Side-chain substitutions in a minibinder against adenylyl-sulfate kinase

The target is adenylyl-sulfate kinase from Crocinitomix.

Target sequence: MNSIEAKVFWFTGLSGAGKTTIATNIGSTFKENYNYTFNLLDGDILRVGLCGDLGFSVEDRKENIRRVAEVAKLFLNRNISSLCTFISPTNEIRDLAKAIIGEKNFVEIYINTPLTICENRDTKGLYKKVRAGEIKNFTGIDAVYESPISPDYILNCYDNTVQDSLDEINSFIALKLKLPVNGDQ

Starting binder sequence: SPFKGATPVEEEWLLTFMDIYLFYRRTYPNDPRYSSRGSKEMILAIAKENNIDEANTLRALDIAEEEYRRE

Modelled complex:
């Protein structure tokens, strides 16, 4: 009897795009439906010394991603899948994470929520501060966000209900883990 | 098992925490961010987010620190 092969699901997108909300719901759904547990590595939680989204150099943001990728790799080595929710704004930073984790086990998920929607949501109050001039080098406004070149999945939240988006991504992840997809009964 | 009440799944997490602790202490021995305190703080944050028992996590980290010091 073979165990499920672990993967690292790397979510990229703007602040306020829905990465953490989606990942948290995936975790709950998979626990309920499959008794399957993910390691959640969220950017806001992993503030050991640095926050990659606010006031830090490019070098500091890159180092934060390198550290997270090493953590995710160590979980992967014990066959524990991770959900990683980081803006990770450039292809260089995401390529670094992929190189550390290993391309075979790295699943890049682009949460394609447009800036206007993210700013209207303003879930952390950060966009208000950026527009007031209190925060500089904010990704998507005065710092670049590079869309992934070849993501494994693109989630377009603006066209669908929240539940439709969750159903779609849950099916994708279940297929990647070779778990039964809803409705196959 | 040194971990009270841990399921087999929880035990894999606690062993992974030991792996993480030893990896950072060994790889960056002179970096204060990866000191005993810094590495512990990071791992406790992961444990809290993922509902892993704090007492068992601290026990895992104590075991890993003992192993590190013997080297």
């Amino acid at each position: 009897m073979n165990s499920i092969e672990a993967k690292v699901f790397w979510f990229t997108g703007l602040s306020g795009a829905g990465k953490t909300t989606i990942a948290t719901n995936i975790g709950s759904t998979f626990k309920e439906n499959y008794n399957y547990t993910f390691n959640l590595l969220d950017g806001d939680i992993l503030r050991v010394g640095l926050c990659g989204d606010l006031g830090f150099s490019v070098e500091d943001r890159k180092e934060n991603i390198r550290r997270v990728a090493e953590v995710a790799k160590l979980f992967l080595n014990r066959n524990i899948s991770s959900l990683c929710t980081f803006i990770s704004p450039t292809n260089e930073i995401r390529d670094l994470a992929k190189a550390i984790i290993g391309e075979k086990n790295f699943v890049e998920i682009y949460i394609n929520t447009p800036l206007t929607i993210c700013e209207n949501r303003d879930t952390k109050g950060l966009y208000k501060k950026v527009r007031a001039g209190e925060i500089k080098n904010f990704t998507g406004i005065d710092a670049v966000y590079e869309s992934p070149i070849s993501p494994d999945y693109i989630l377009n939240c603006y066209d669908n209900t929240v539940q439709d988006s969750l159903d779609e991504i849950n099916s994708f992840i279940a297929l990647k883990l070779k778990l039964p997809v809803n409705g196959d009964q | 098992s040194p971990f009270k009440g841990a399921t087999p799944v929880e035990e894999e997490w606690l062993l992974t925490f030991m792996d993480i602790y030893l990896f950072y202490r060994r790889t960056y021995p002179n970096d204060p961010r990866y000191s005993s305190r810094g590495s512990k703080e990071m791992i406790l944050a992961i444990a809290k987010e993922n509902n892993i028992d704090e007492a068992n996590t601290l026990r895992a980290l104590d075991i890993a620190e003992e192993e590190y010091r013997r080297e």

All structures and binding outcomes described here are computed predictions, and none comes from an assay.

The first step is M42L, in the binder's second helix, where methionine lies against target V71. The variant is expected to be a much weaker binder than the starting design, which remains the baseline. Leucine contacts target L50 instead, and binder Y34 loses its hydrogen bond to target E63. The shorter, branched side chain may be unable to reach V71 in this arrangement.

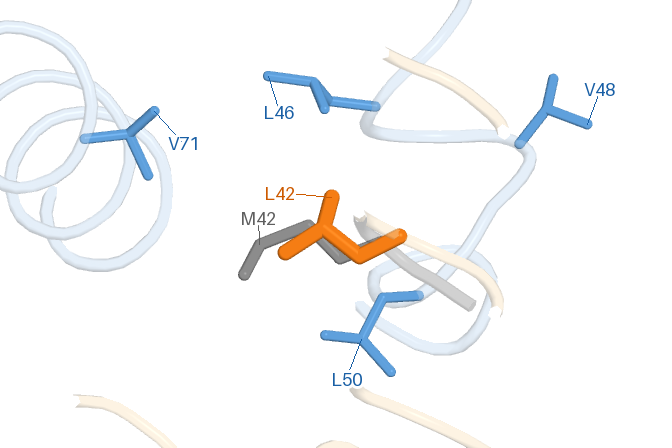
M42L near target L46, V48, L50 and V71, with the old side chain in gray, the new one in orange and target residues in blue. Dashes in these pictures mark polar contacts in a single prediction; some don't hold up in repeat predictions, and the text doesn't count them.

Further along that helix, E49L replaces a glutamate resting on target L40 and I45. The result is a predicted gain, and the variant becomes the baseline. Leucine keeps both partners, probably suiting these nonpolar residues better than a carboxylate does. Elsewhere, binder W13 gains contact with target T37 and a hydrogen bond to target N39, while binder T16 reaches target L74.

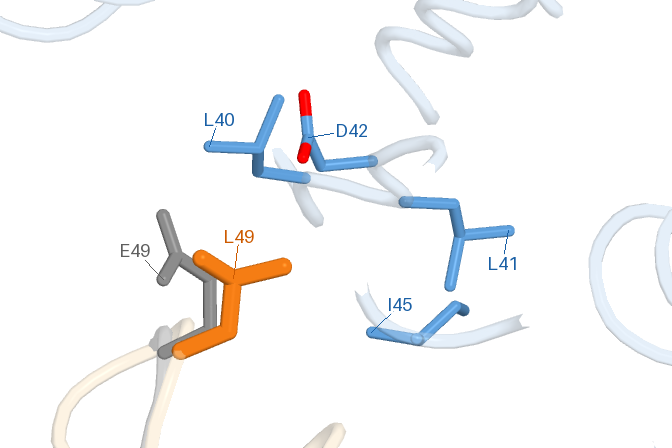
E49L beside target L40, L41, D42 and I45.

D19P changes a first-helix aspartate that forms a salt bridge with target R78. A large loss is predicted, and the substitution is dropped. No reliable bound arrangement emerges. Proline removes the charge and lacks the backbone NH needed within a helix, so distortion of the fold may matter as much as the missing salt bridge.

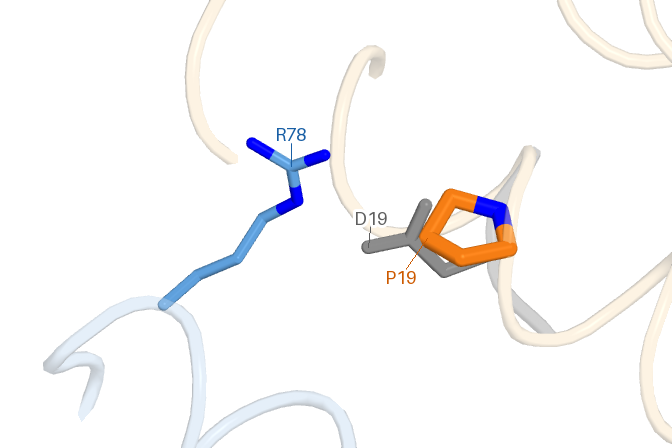
D19P and target R78, with the variant superimposed on the earlier design's pose.

The next step combines Y28D and I46W. Binder Y28, in a loop, hydrogen-bonds to target R66, and binder I46, in the second helix, touches target L41 and I45. The pair is expected to bind far more weakly, so neither is kept. D28 finds no consistent partner. W46 hydrogen-bonds to target N39 and spreads across L41, I45, V71 and F75, but the binder's W13 loses its bond to N39, and its I20 and F23 leave target L74. The bulky indole may displace the first helix, although its effect cannot be separated from that of Y28D.

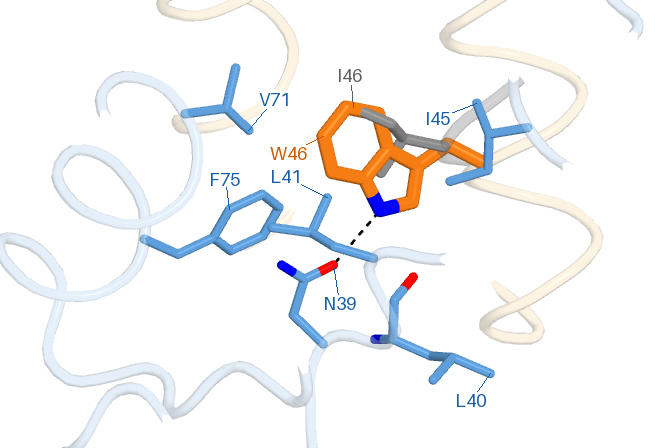
I46W among target N39, L40, L41, I45, V71 and F75.

T16I alters a first-helix threonine that sits against target L74 and F75. This brings a large predicted loss, and threonine stays. Isoleucine contacts target F75, R78 and I80 but not L74. Nearby, binder L15 loses target R78, binder F17 loses F75, and the bond from binder W13 to target N39 disappears. The site seems to have little room for a larger side chain, even a hydrophobic one.

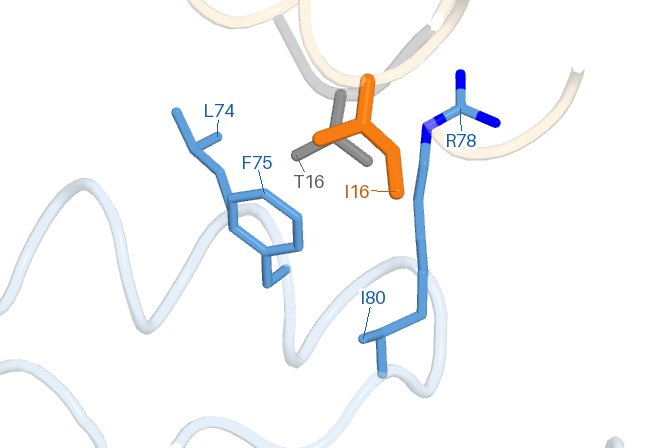
T16I with target L74, F75, R78 and I80.

One turn along, I20L replaces an isoleucine nestled against target V71, L74 and F75. The variant is expected to be a far weaker binder and is set aside. Leucine retains V71 and L74 but misses F75. Binder W13 loses its bond to target N39, and binder Y24 loses both target L50 and its bond to the backbone of target R67. Because the two residues are isomers, the position of the branch, and hence the fit, is the likely cause.

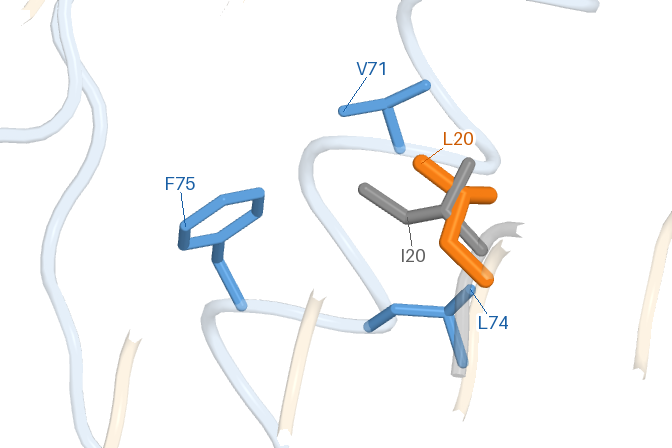
I20L against target V71, L74 and F75.

I20L is then paired with N50R. Alongside the hydrophobic contacts of binder I20, this changes a second-helix asparagine that hydrogen-bonds to target N39 and to the backbone of L40. Predicted binding again falls far below the baseline, which stands. The complex cannot be modelled with confidence. Arginine may be too long to reproduce the asparagine's bonds, but I20L already gives a large predicted loss alone, so the effect of N50R is unresolved.

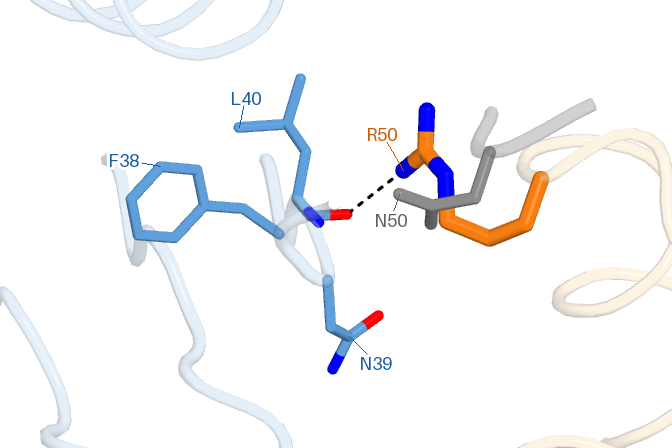
N50R near target F38, N39 and L40.

The following step joins W13F to M42L. Binder W13, in the first helix, covers target T37, F38, N39, F75 and I80 and hydrogen-bonds to N39, while binder M42 now lies against target G49 and L50. The double variant is expected to be a stronger binder, and both substitutions enter the baseline. F13 keeps the tryptophan's partners except F38, without the hydrogen bond, and L42 has no persistent contact. Binder V9 gains target T37, whereas binder Y24 and Y34 leave target L50 and binder R33 leaves target D53. The smaller ring may let the binder settle differently. M42L alone gave a large predicted loss, but in a different background, so neither substitution can be given the credit.

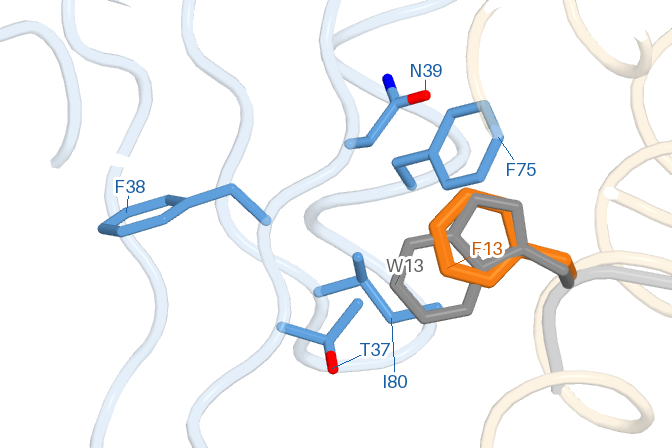
W13F with target T37, F38, N39, F75 and I80.

F17Y and R33L are made together. In the binder's first helix F17 touches target F75, and in its loop R33 only grazes target E63 and R67. The outcome is a predicted loss, and both are discarded. Y17 still meets F75, and L33 only brushes R67. A hydroxyl in nonpolar surroundings or an exposed leucine could be costly, but the contacts offer no clear explanation.

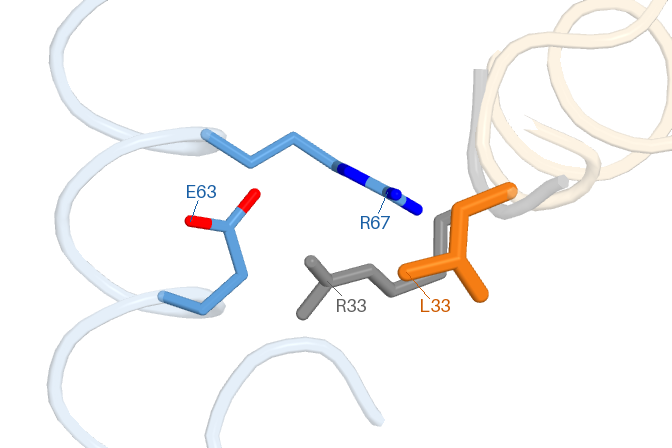
R33L near target E63 and R67.

I46Q puts an amide where binder isoleucine now contacts target L41 and L46. Predicted binding is essentially unchanged, and the baseline keeps isoleucine. Glutamine hydrogen-bonds to target N39 and the L40 backbone, while binder D19 gains target L74 and binder Y28 bonds to target E63. These interactions plausibly offset the lost hydrophobic contact.

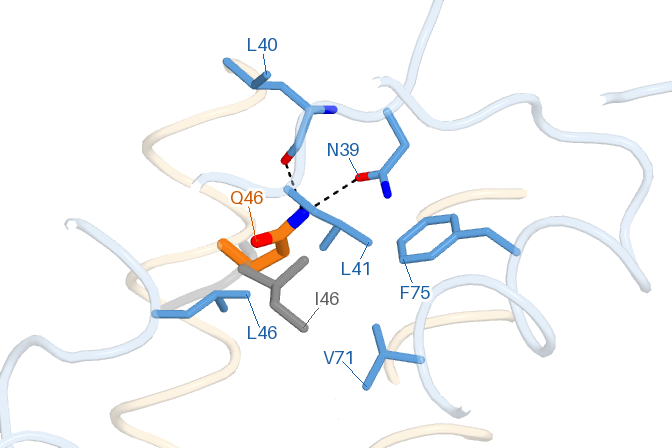
I46Q among target N39, L40, L41, L46, V71 and F75.

D19E and L49I change the binder aspartate paired with target R78 and the binder leucine lying across target L40, L41, D42 and I45. Neither gain nor loss is predicted, and the pair is not adopted. E19 preserves the salt bridge, and I49 contacts target L40, I45 and L46. Binder D31 also comes near the like-charged target E63. Each substitution conserves its position's chemistry, which probably explains the tolerance.

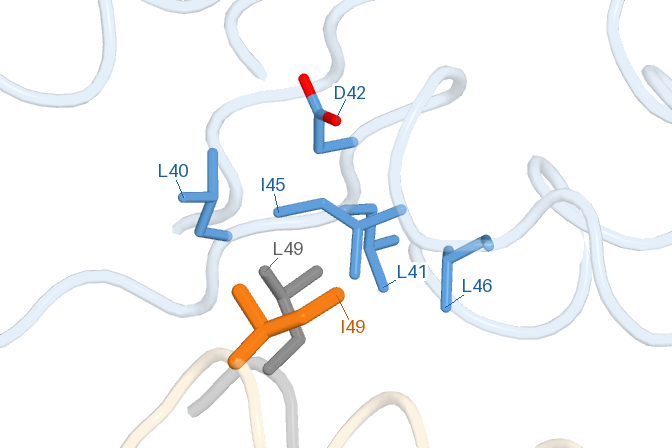
L49I beside target L40, L41, D42, I45 and L46.

The next step introduces I20Y and I46N, where binder I20 touches target V71, L74 and F75 and binder I46 touches target L41 and L46. A much weaker binder is expected, and both isoleucines stay. Y20 retains only V71, N46 makes only glancing contacts, and binder F23 loses target L74. Tyrosine may fit poorly at a site already sensitive to shape, and asparagine may be too short to bond as glutamine does. Either could account for the result.

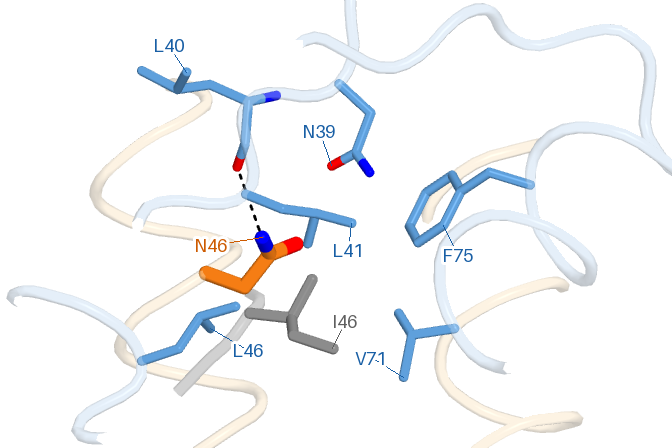
I46N with target N39, L40, L41, L46, V71 and F75.

Y24W is combined with L49V. Binder Y24, in the first helix, rests on target V71 and bonds to the R67 backbone, and binder L49 spans target L40, L41, D42 and I45. The prediction is about level with the baseline, which is retained. W24 lies against target R67 and V71 and hydrogen-bonds to E70, as binder Y28 now does too. V49 keeps L40 and I45. Both sites appear accommodating, though opposing effects could be cancelling.

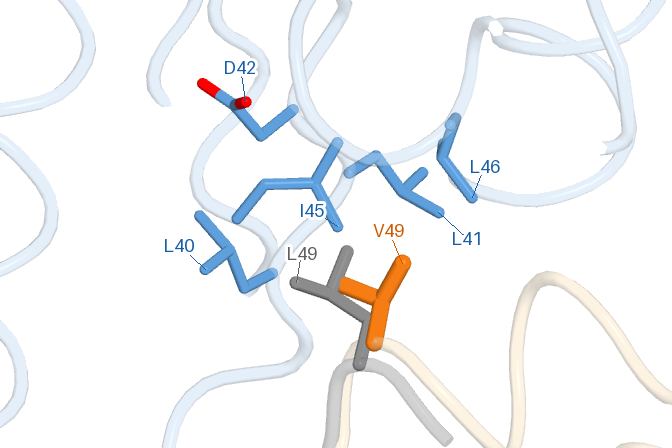
L49V beside target L40, L41, D42, I45 and L46.

S39T alters a serine in the binder's second helix that has no lasting contact with the target. Expected binding hardly moves, and serine is kept. Threonine also stays clear of the target, so its extra methyl group presumably has little to act on.

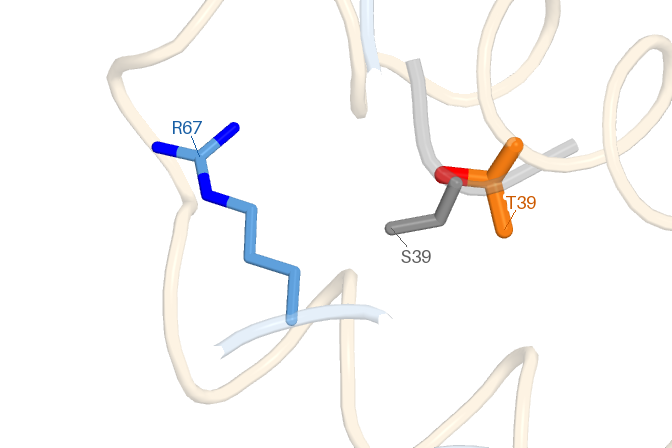
S39T with target R67.

L15E replaces a first-helix leucine that leans on target R78. The variant is expected to bind about as well as the baseline and is not carried forward. Glutamate lies against R78 without forming a salt bridge. The arginine already pairs with binder E12 and D19, which may leave little benefit in another acid.

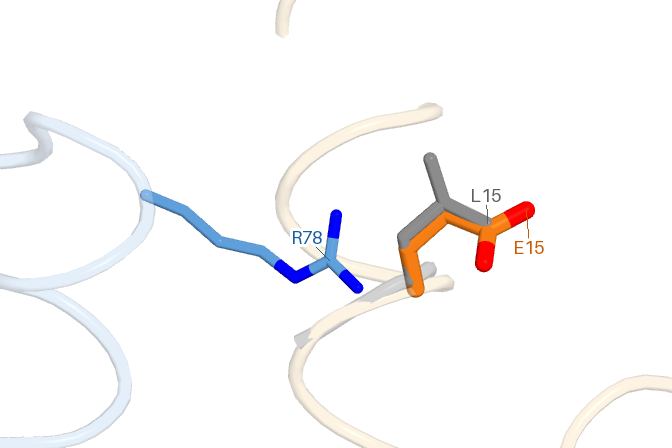
L15E next to target R78.

F13H and Y24F change the binder ring covering target T37, N39, F75 and I80 and the binder tyrosine that touches target V71 and bonds to the R67 backbone. There is no appreciable predicted change, and the baseline holds. H13 hydrogen-bonds to N39 and keeps F75 but gives up T37 and I80. F24 stays on V71 without the backbone bond. Ring contact with F75 and V71 may matter more than either hydrogen bond.

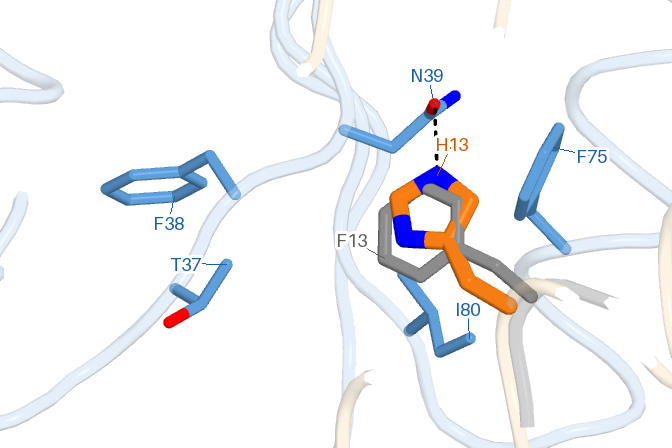
F13H with target T37, F38, N39, F75 and I80.

L15F and L49I replace the binder leucine on target R78 and the one across target L40, L41, D42 and I45. Predicted binding remains much the same, so both leucines stay. F15 rests on R78, and I49 on L40 and I45. As in earlier steps, preserving these contacts seems to be enough.

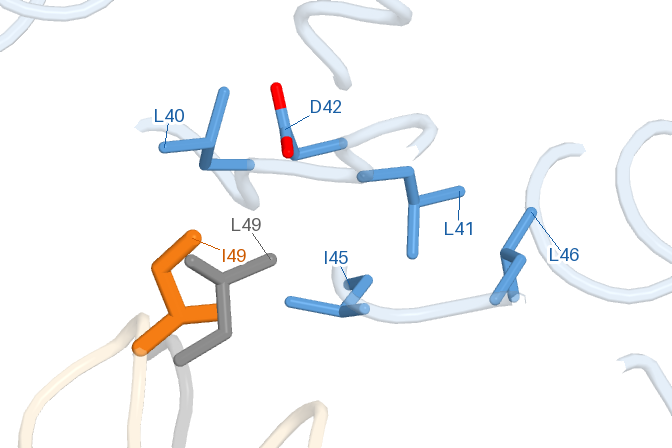
L49I near target L40, L41, D42, I45 and L46.

R33H changes the binder loop arginine that lightly touches target E63 and R67. The predicted effect is negligible, and arginine is retained. Histidine makes no regular contact, suggesting that the arginine contributes little. The earlier predicted loss with F17Y and R33L may therefore stem from the tyrosine or from leucine specifically.

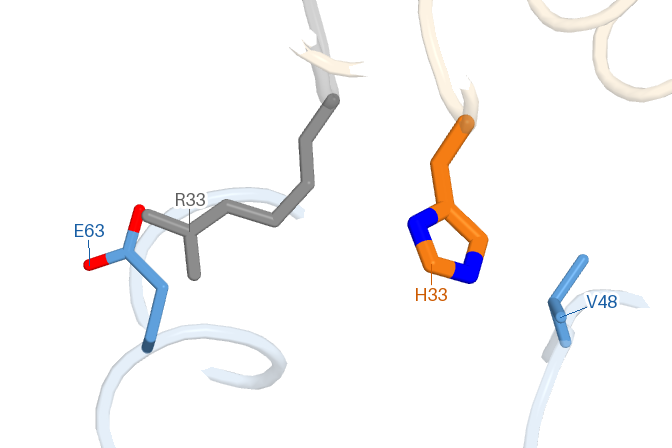
R33H near target V48 and E63.

The best design overall carries W13F, M42L and E49L. It is expected to be a much stronger binder than the starting design, and its interface is modelled with confidence.

Final binder sequence: SPFKGATPVEEEFLLTFMDIYLFYRRTYPNDPRYSSRGSKELILAIAKLNNIDEANTLRALDIAEEEYRRE

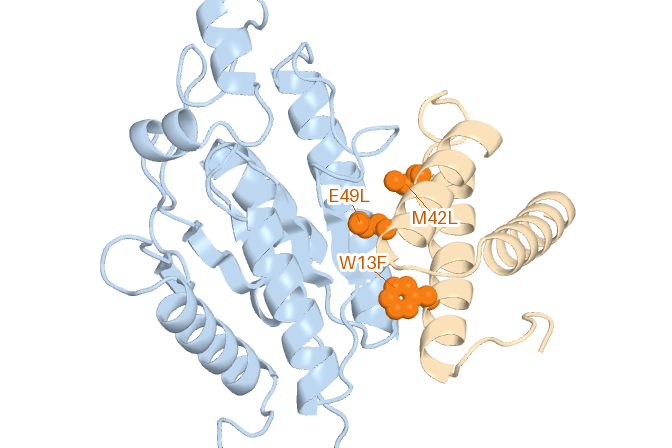
The final complex, with the target in pale blue, the binder in pale orange and side chains that differ from the start as orange spheres.

The predictions favor a binder that fits closely over target V71, L74 and F75, using a small threonine at binder position 16 and isoleucine at 20, flanked by rings at 13, 17, 23 and 24. On the binder's second helix, they favor an aliphatic residue over glutamate at 49, facing target L40 and I45, and accept isoleucine or glutamine at 46. The best design also keeps binder N50 bonded to target N39 and L40, binder Y34 bonded to target E63, and acids at 12 and 19 against target R78, although no step isolates the value of these bonds. Binder positions 15 and 39 tolerate the changes tried, and the effect of leucine at 42 appears to depend on its background. The predictions argue against proline at 19, isoleucine at 16 and leucine at 20, and, less certainly because they come only in combinations, against tyrosine at 17 or 20 and tryptophan or asparagine at 46.